# Mutating a minibinder against an MmcQ/YjbR family protein

The starting design is a 65-residue, three-helix minibinder set against an MmcQ/YjbR family DNA-binding protein from Alphaproteobacteria.

Target sequence: MSTKTKPKKPAPPRSPKLEKALTTVAGWCAAMPGAMLSPKMANIYHVMGKTFAILWTGKTAGLIVKTDIADMLRETYAGIGHKSHLDPRHWVFIELDSDVPLKEVHKLIQKSHALVASGLTKKQQAQLDALRAD

Starting binder: MSRRRREEERARRFEERLDLLAVFAEQVDEDDPREIARLFKRKYRRRFSARDLEDFFDWILNPDQ

Here is the predicted structure of the unmutated complex.
Amino acid sequence: MSTKTKPKKPAPPRSPKLEKALTTVAGWCAAMPGAMLSPKMANIYHVMGKTFAILWTGKTAGLIVKTDIADMLRETYAGIGHKSHLDPRHWVFIELDSDVPLKEVHKLIQKSHALVASGLTKKQQAQLDALRAD
Amino acid sequence: MSRRRREEERARRFEERLDLLAVFAEQVDEDDPREIARLFKRKYRRRFSARDLEDFFDWILNPDQ
């Protein structure tokens, strides 16, 4: 049997509030029209192959979403920053244990999905519209 | 090429890798993320540099950072 990598120090437990926020946010991402999760890899939520959210569950639990008001969001909330390699003009990192109300996070998920979907082909958008009508 | 343009292009190609990975992971008959990463790197080695692929998966596979 090959030698396994050494275990890391146990992470401190997350607060129950943060665990609930993670579950809630994951559910909102999964509920978007045409949303697919790549659960094998890093909680990437995509619509027709285009990423609209990444649920980051590491040291700082957060959500990465696309936005057209990134600068305003960072000015408004201490918990919104940049912790990704994506374009900071169009993507933000939302700390889920922060001053960002969950109702705002939900709106930001909806806006991210809408922005990403608007960049799909007309055929893809029609396919999404058919899903919403169901 | 200006610094701003290089940063924008790097970000665009990073987003491209995310999109490709999301689809690729569902297409391969493999559940182990490290094996999926190896297969992805092999498939896309002519599209992205080895360094870009290693940095990408260092970020993707280490969410505890």
């Amino acid at each position: 049997m090959s030698t396994k990598t050494k275990p890391k120090k146990p992470a401190p437990p997350r607060s129950p509030k943060l665990e609930k926020a993670l579950t809630t946010v994951a559910g909102w991402c999964a509920a978007m029209p045409g949303a697919m999760l790549s659960p094998k890899m890093a909680n990437i939520y995509h619509v027709m192959g285009k990423t609209f959210a990444i649920l980051w569950t590491g040291k700082t639990a957060g959500l990465i979403v696309k936005t057209d008001i990134a600068d305003m969001l960072r000015e408004t909330y201490a918990g919104i920053g940049h912790k990704s390699h994506l374009d900071p003009r169009h993507w933000v990192f939302i700390e889920l244990d922060s001053d960002v109300p969950l109702k705002e996070v939900h709106k930001l998920i909806q806006k991210s999905h809408a922005l990403v979907a608007s960049g799909l082909t007309k055929k893809q958008q029609a396919q999404l519209d058919a899903l919403r009508a169901d | 090429m200006s610094r701003r343009r290089r940063e924008e292009e790097r970000a665009r190609r990073f987003e491209e890798r995310l999109d490709l990975l999301a689809v690729f992971a569902e297409q391969v008959d493999e559940d182990d993320p490290r094996e999926i990463a190896r297969l992805f790197k092999r498939k896309y080695r002519r599209r992205f540099s080895a360094r870009d692929l290693e940095d990408f998966f260092d970020w993707i596979l280490n969410p505890d950072q």

The binder's first helix runs from the target loop holding His85, Leu86 and Arg89 across the strands bearing Thr51 and Ser38. The binder loop that follows holds target Lys40, while the second and third helices flank target Met41. The third also lays its Trp59 against target Ile54 and Trp56.

All structures and changes in binding described here are computed, not measured.

## Isoleucine 60 to glutamine

Binder Ile60, in the third helix, rests against target Ala42. Relative to the starting design, glutamine is predicted to disfavor complex formation. It touches target Met41 instead, and a polar amide probably suits this nonpolar patch less well. Isoleucine stays.

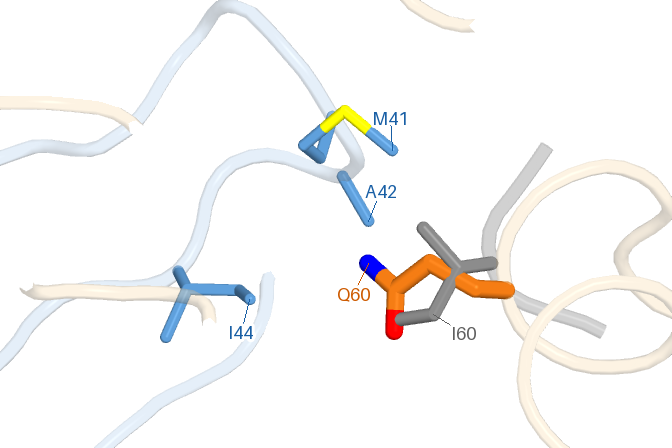
Isoleucine 60 to glutamine, with the old side chain gray, the new one orange, and target Met41, Ala42 and Ile44 blue. Here and below, any dashes link polar atoms that lie close in one sampled model; the text goes by what most predictions agree on, which may be fewer bonds.

## Alanine 22 to isoleucine

Binder Ala22, in the first helix, touches target His46 and makes a backbone hydrogen bond to target Ser38. The predicted outcome is a loss of affinity. Isoleucine contacts target Ser38, Ile44 and His46, but the hydrogen bond disappears, perhaps because its bulk holds the helix away. Alanine stays.

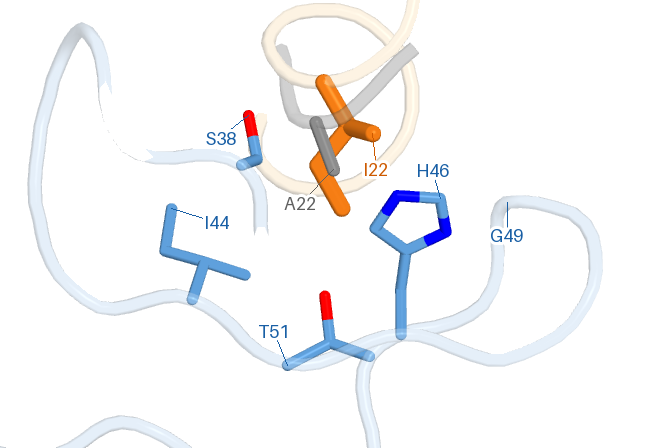
Alanine 22 to isoleucine, beside target Ser38, Ile44 and His46.

## Phenylalanine 14 to histidine, valine 23 to asparagine, proline 63 to glycine

In the binder's first helix, Phe14 lies against target His85 and Leu86, and Val23 grazes target Gly49. Pro63, in the binder's tail, meets target Gly58. Carrying all three mutations, the binder forms a weaker predicted interaction than the starting design, so the set is dropped.

His14 only brushes its neighbors, Asn23 has no lasting contact, and Gly63 just reaches target Trp56. Glycine may loosen the tail, but this variant cannot separate the three effects.

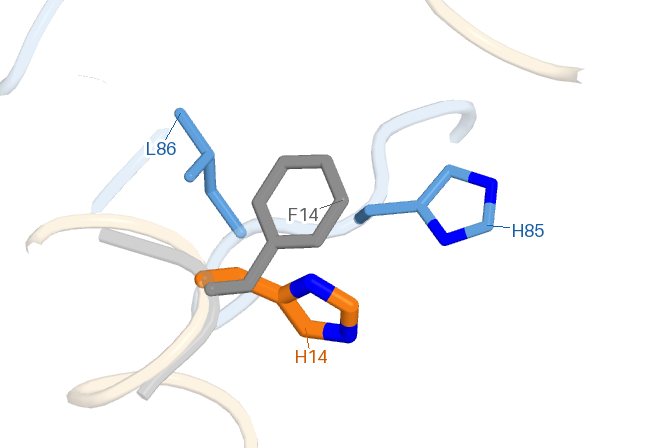
Phenylalanine 14 to histidine, beside target His85 and Leu86.

## Isoleucine 36 to phenylalanine, tryptophan 59 to valine, isoleucine 60 to lysine

Binder Ile36, in the second helix, touches target Lys40 and Met41. Binder Trp59 spans target Ile54, Trp56, Ile64, Ser84 and His85, and binder Ile60 meets target Ala42. This variant is expected to bind far more loosely than the starting design and is discarded.

No reliable bound arrangement emerges. Losing a broad aromatic ring and putting a charge on a nonpolar patch are plausible causes, though neither is tested alone.

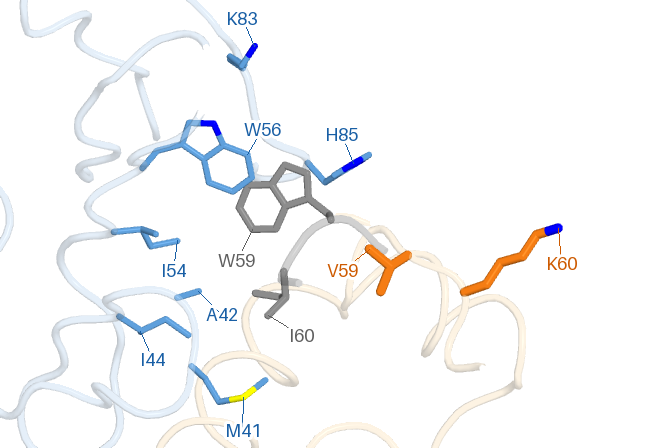
Tryptophan 59 to valine and isoleucine 60 to lysine, overlaid on the earlier pose near target Ala42, Ile54, Trp56 and His85.

## Phenylalanine 14 to histidine

Here only binder Phe14, the ring against target His85 and Leu86, changes. The variant is predicted to associate more readily than the starting design and becomes the best design so far.

Histidine keeps the Leu86 contact and hydrogen bonds to the backbone of target His85, suggesting that a polar ring suits this loop. Binder Glu26 also gains a hydrogen bond to target Ser38. The earlier setback with His14 therefore probably involved one or both accompanying mutations.

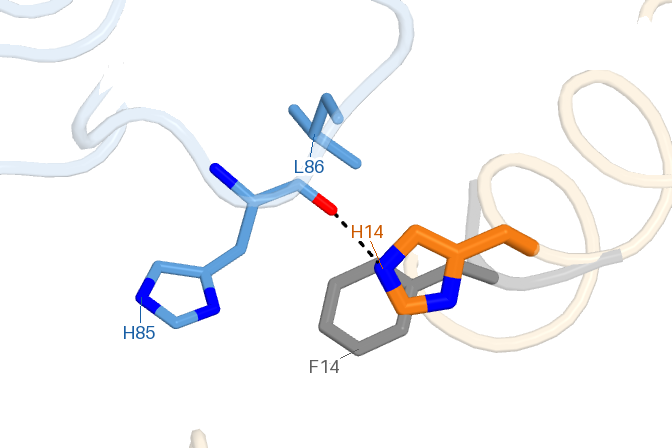
Phenylalanine 14 to histidine alone, with target His85 and Leu86.

## Aspartate 19 to asparagine, leucine 21 to alanine, valine 28 to isoleucine

In the binder's first helix, Asp19 forms a salt bridge with target Lys50 and hydrogen bonds to target Thr51, while Leu21 touches target Met41. Binder Val28, in the following loop, bonds to target Lys40 through its backbone. Computationally, this variant binds favorably compared with the best design so far, and all three mutations join His14.

Asn19 gives up the salt bridge but keeps the Thr51 bonds, so the charge appears dispensable. Ala21 hardly reaches Met41, and Ile28 keeps the backbone bond. Binder Leu61 now meets target Met41, and binder Ile60 meets target Ala42 and Trp56. The third helix may be settling more snugly, though no single mutation can take the credit.

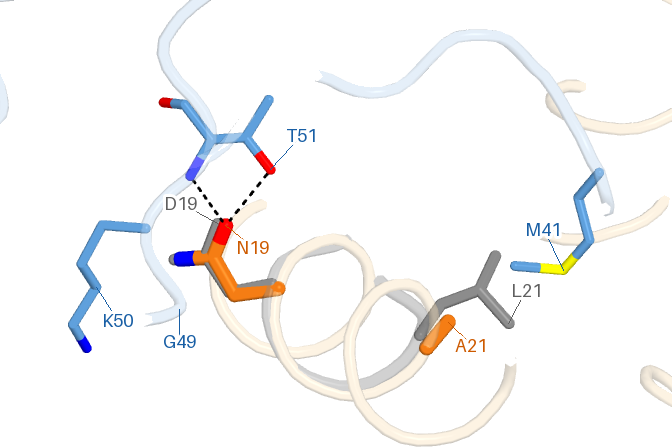
Aspartate 19 to asparagine and leucine 21 to alanine, with target Met41, Gly49, Lys50 and Thr51.

## Glutamate 8 to arginine

Binder Glu8, early in the first helix, forms a salt bridge with target Arg89. Relative to the best design so far, arginine is predicted to strongly disfavor complex formation. It makes no persistent target contact, probably because attraction has become repulsion. Glutamate stays.

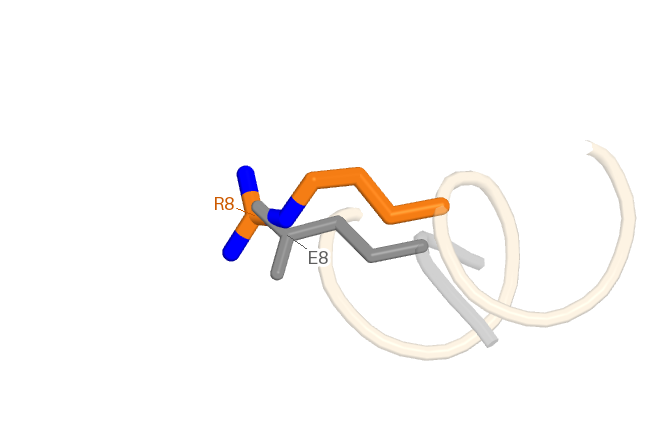
Glutamate 8 to arginine, with the old binder overlaid on the new pose and no target residue near enough to draw.

## Glutamate 26 to valine

Binder Glu26, late in the first helix, touches and hydrogen bonds to target Ser38. The prediction is a large loss of affinity, so glutamate stays. The variant cannot be placed reliably. Valine's side chain cannot hydrogen bond and is less suited to helices, and either could matter.

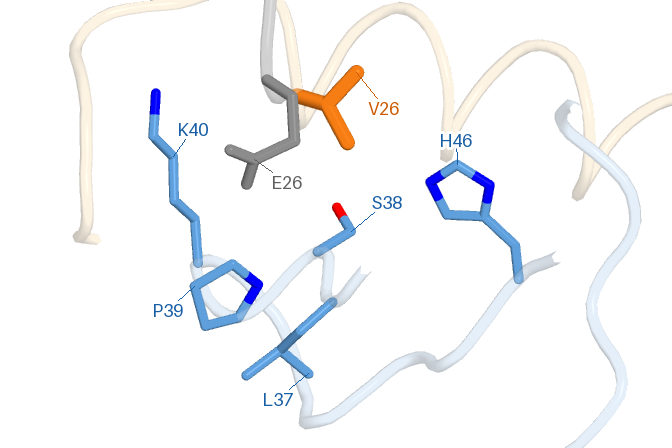
Glutamate 26 to valine, overlaid on the earlier pose near target Ser38, Pro39 and Lys40.

## Glutamate 26 to aspartate, isoleucine 36 to tyrosine, isoleucine 60 to leucine

Binder Glu26 bonds to target Ser38, binder Ile36 touches target Lys40 and Met41, and binder Ile60 now contacts target Ala42, Ile44 and Trp56. With these mutations, the modelled interaction is far weaker than that of the best design so far, and none is kept.

The bound geometry is uncertain. Aspartate may fall short, tyrosine may crowd, or leucine may fit differently.

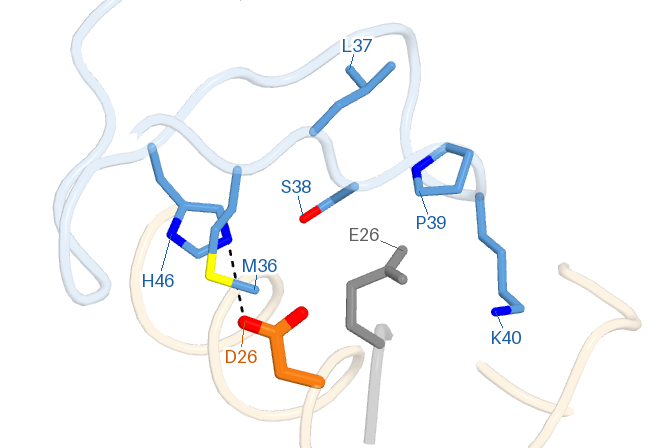
Glutamate 26 to aspartate, near target Leu37, Ser38 and Lys40.

## Glutamate 30 to glutamine

Binder Glu30, in the loop after the first helix, hydrogen bonds to target Lys40 through its backbone. The variant is predicted to be much looser than the best design so far, and glutamate stays.

There is no dependable pose, and the old contact does not explain the result, since glutamine has the same backbone. Negative charge near target Lys40 may matter.

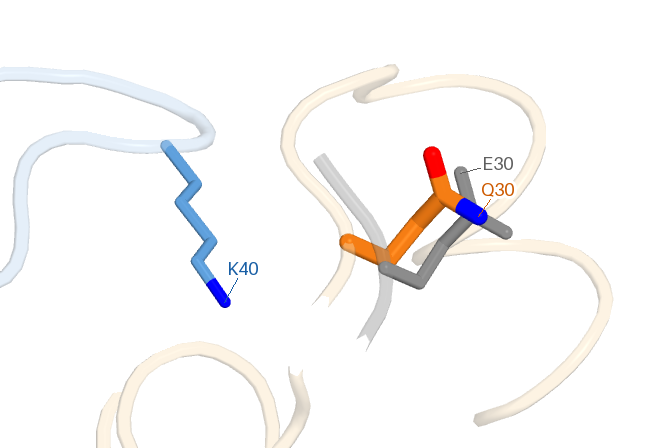
Glutamate 30 to glutamine, overlaid on the earlier pose beside target Lys40.

## Leucine 61 to asparagine

Binder Leu61, in the third helix, leans on target Met41. The variant is expected to associate far less readily than the best design so far and is dropped. Its placement is unresolved, but a small amide is probably a poor partner for methionine.

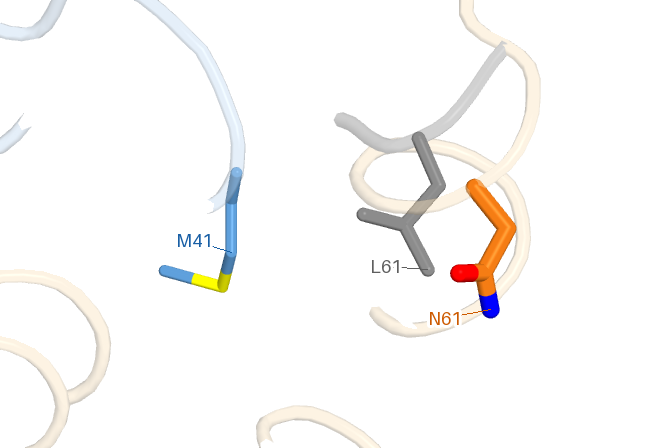
Leucine 61 to asparagine, overlaid on the earlier pose beside target Met41.

## Leucine 61 to methionine

The same binder leucine, against target Met41, now becomes methionine. Computationally, this binds very unfavorably compared with the best design so far, again without a trustworthy pose. Being nonpolar seems insufficient here, and leucine's branched shape may count. Leucine stays.

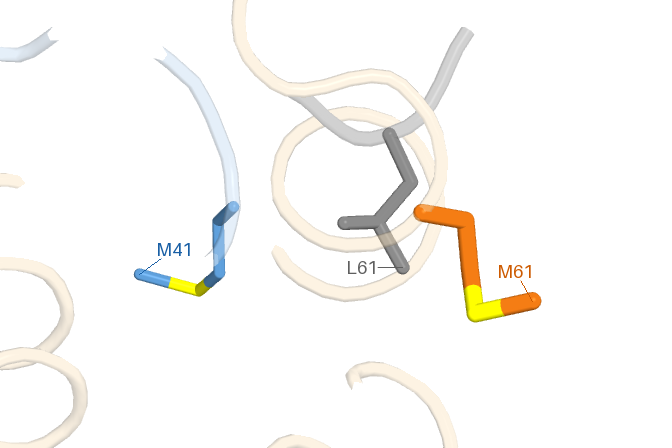
Leucine 61 to methionine, overlaid on the earlier pose beside target Met41.

## Asparagine 19 to serine

Binder Asn19 lies against target Gly49 and Lys50 and hydrogen bonds to target Thr51, including its backbone. Relative to the best design so far, serine is predicted to sharply disfavor binding. No clear pose emerges, but serine may be too short for the bonds that both aspartate and asparagine make. Asparagine stays.

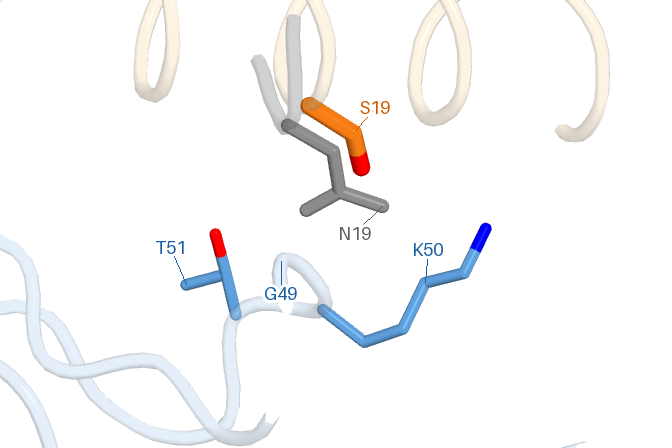
Asparagine 19 to serine, overlaid on the earlier pose near target Gly49, Lys50 and Thr51.

## Alanine 22 to glycine

Binder Ala22 still bonds to target Ser38 and now touches target Ile44. The predicted outcome is a steep loss of affinity, with no settled pose, so alanine stays. Glycine removes the methyl group and may destabilize the helix. Together with the isoleucine variant, this suggests a narrow size preference.

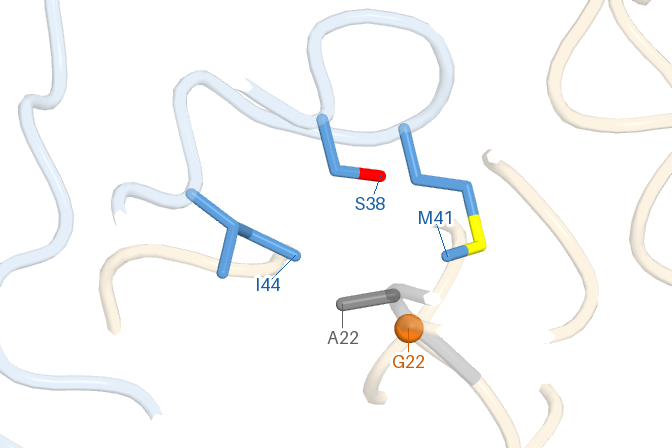
Alanine 22 to glycine, overlaid on the earlier pose near target Ser38, Met41 and Ile44.

## Aspartate 64 to glycine

Asp64, in the binder's tail, touches target Lys59. Carrying glycine, the binder forms a far weaker predicted interaction than the best design so far. Its position is uncertain, but a floppier tail or lost charge near the lysine could be responsible. Aspartate stays.

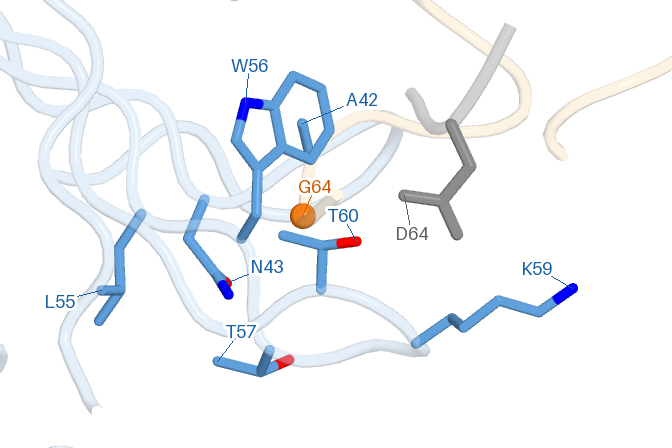
Aspartate 64 to glycine, overlaid on the earlier pose near target Trp56, Thr57 and Lys59.

## Arginine 17 to isoleucine

Binder Arg17, in the first helix, makes no sustained target contact. The variant is predicted to bind more tightly than the best design so far and is kept.

Isoleucine makes no sustained contact either, so direct contacts do not explain the gain. Nearby, binder Ala11 picks up target Leu86, while binder His14 leaves that leucine and trades its bond to the backbone of target His85 for one to the side chain. Binder Trp59 loses target Ile54. The mutation may subtly reseat the helix.

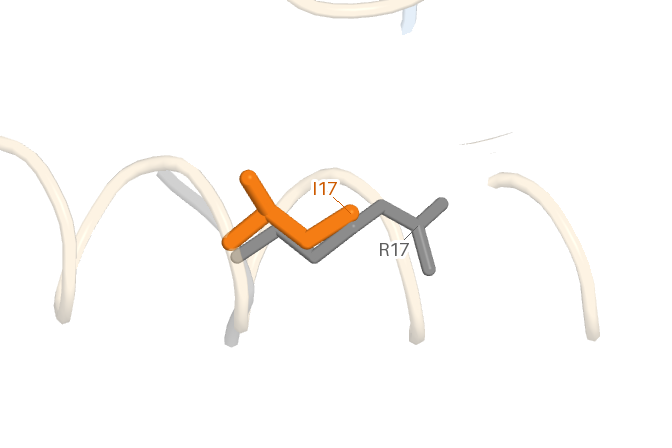
Arginine 17 to isoleucine, with no target residue near enough to draw.

## The final design

The overall best design carries phenylalanine 14 to histidine, arginine 17 to isoleucine, aspartate 19 to asparagine, leucine 21 to alanine and valine 28 to isoleucine. It is predicted to bind far better than the start, with a confidently modelled interface.

Final binder: MSRRRREEERARRHEEILNLAAVFAEQIDEDDPREIARLFKRKYRRRFSARDLEDFFDWILNPDQ

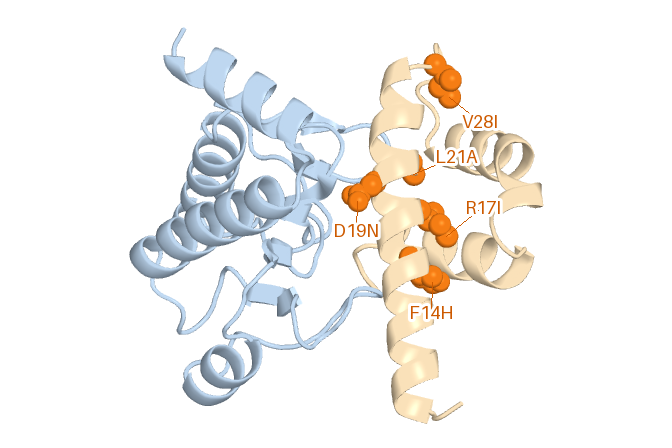
The final complex, with the target pale blue, the binder pale orange and the mutated side chains as orange spheres.

## What this target wants

Along the binder's first helix, the predictions favor Glu8 opposite target Arg89, a polar ring at 14 beside target His85, and Asn19 reaching target Thr51. Near target Ser38, they favor a small Ala22 and a long, polar Glu26. Isoleucine is preferred to arginine at 17, apparently indirectly.

Elsewhere, they favor a binder loop offering backbone bonds and acidic side chains at 30 and 31 to target Lys40, and Asp64 by target Lys59. Branched, nonpolar Ile60 and Leu61 suit target Ala42 and Met41. Binder Leu18, Ile36 and Trp59 supply further nonpolar contact, though none is tested alone.

The predictions argue against positive charge at binder position 8, serine at 19, bulk at 22, glycine at 22 or 64, valine at 26, amides at 30, 60 or 61, and even methionine at 61.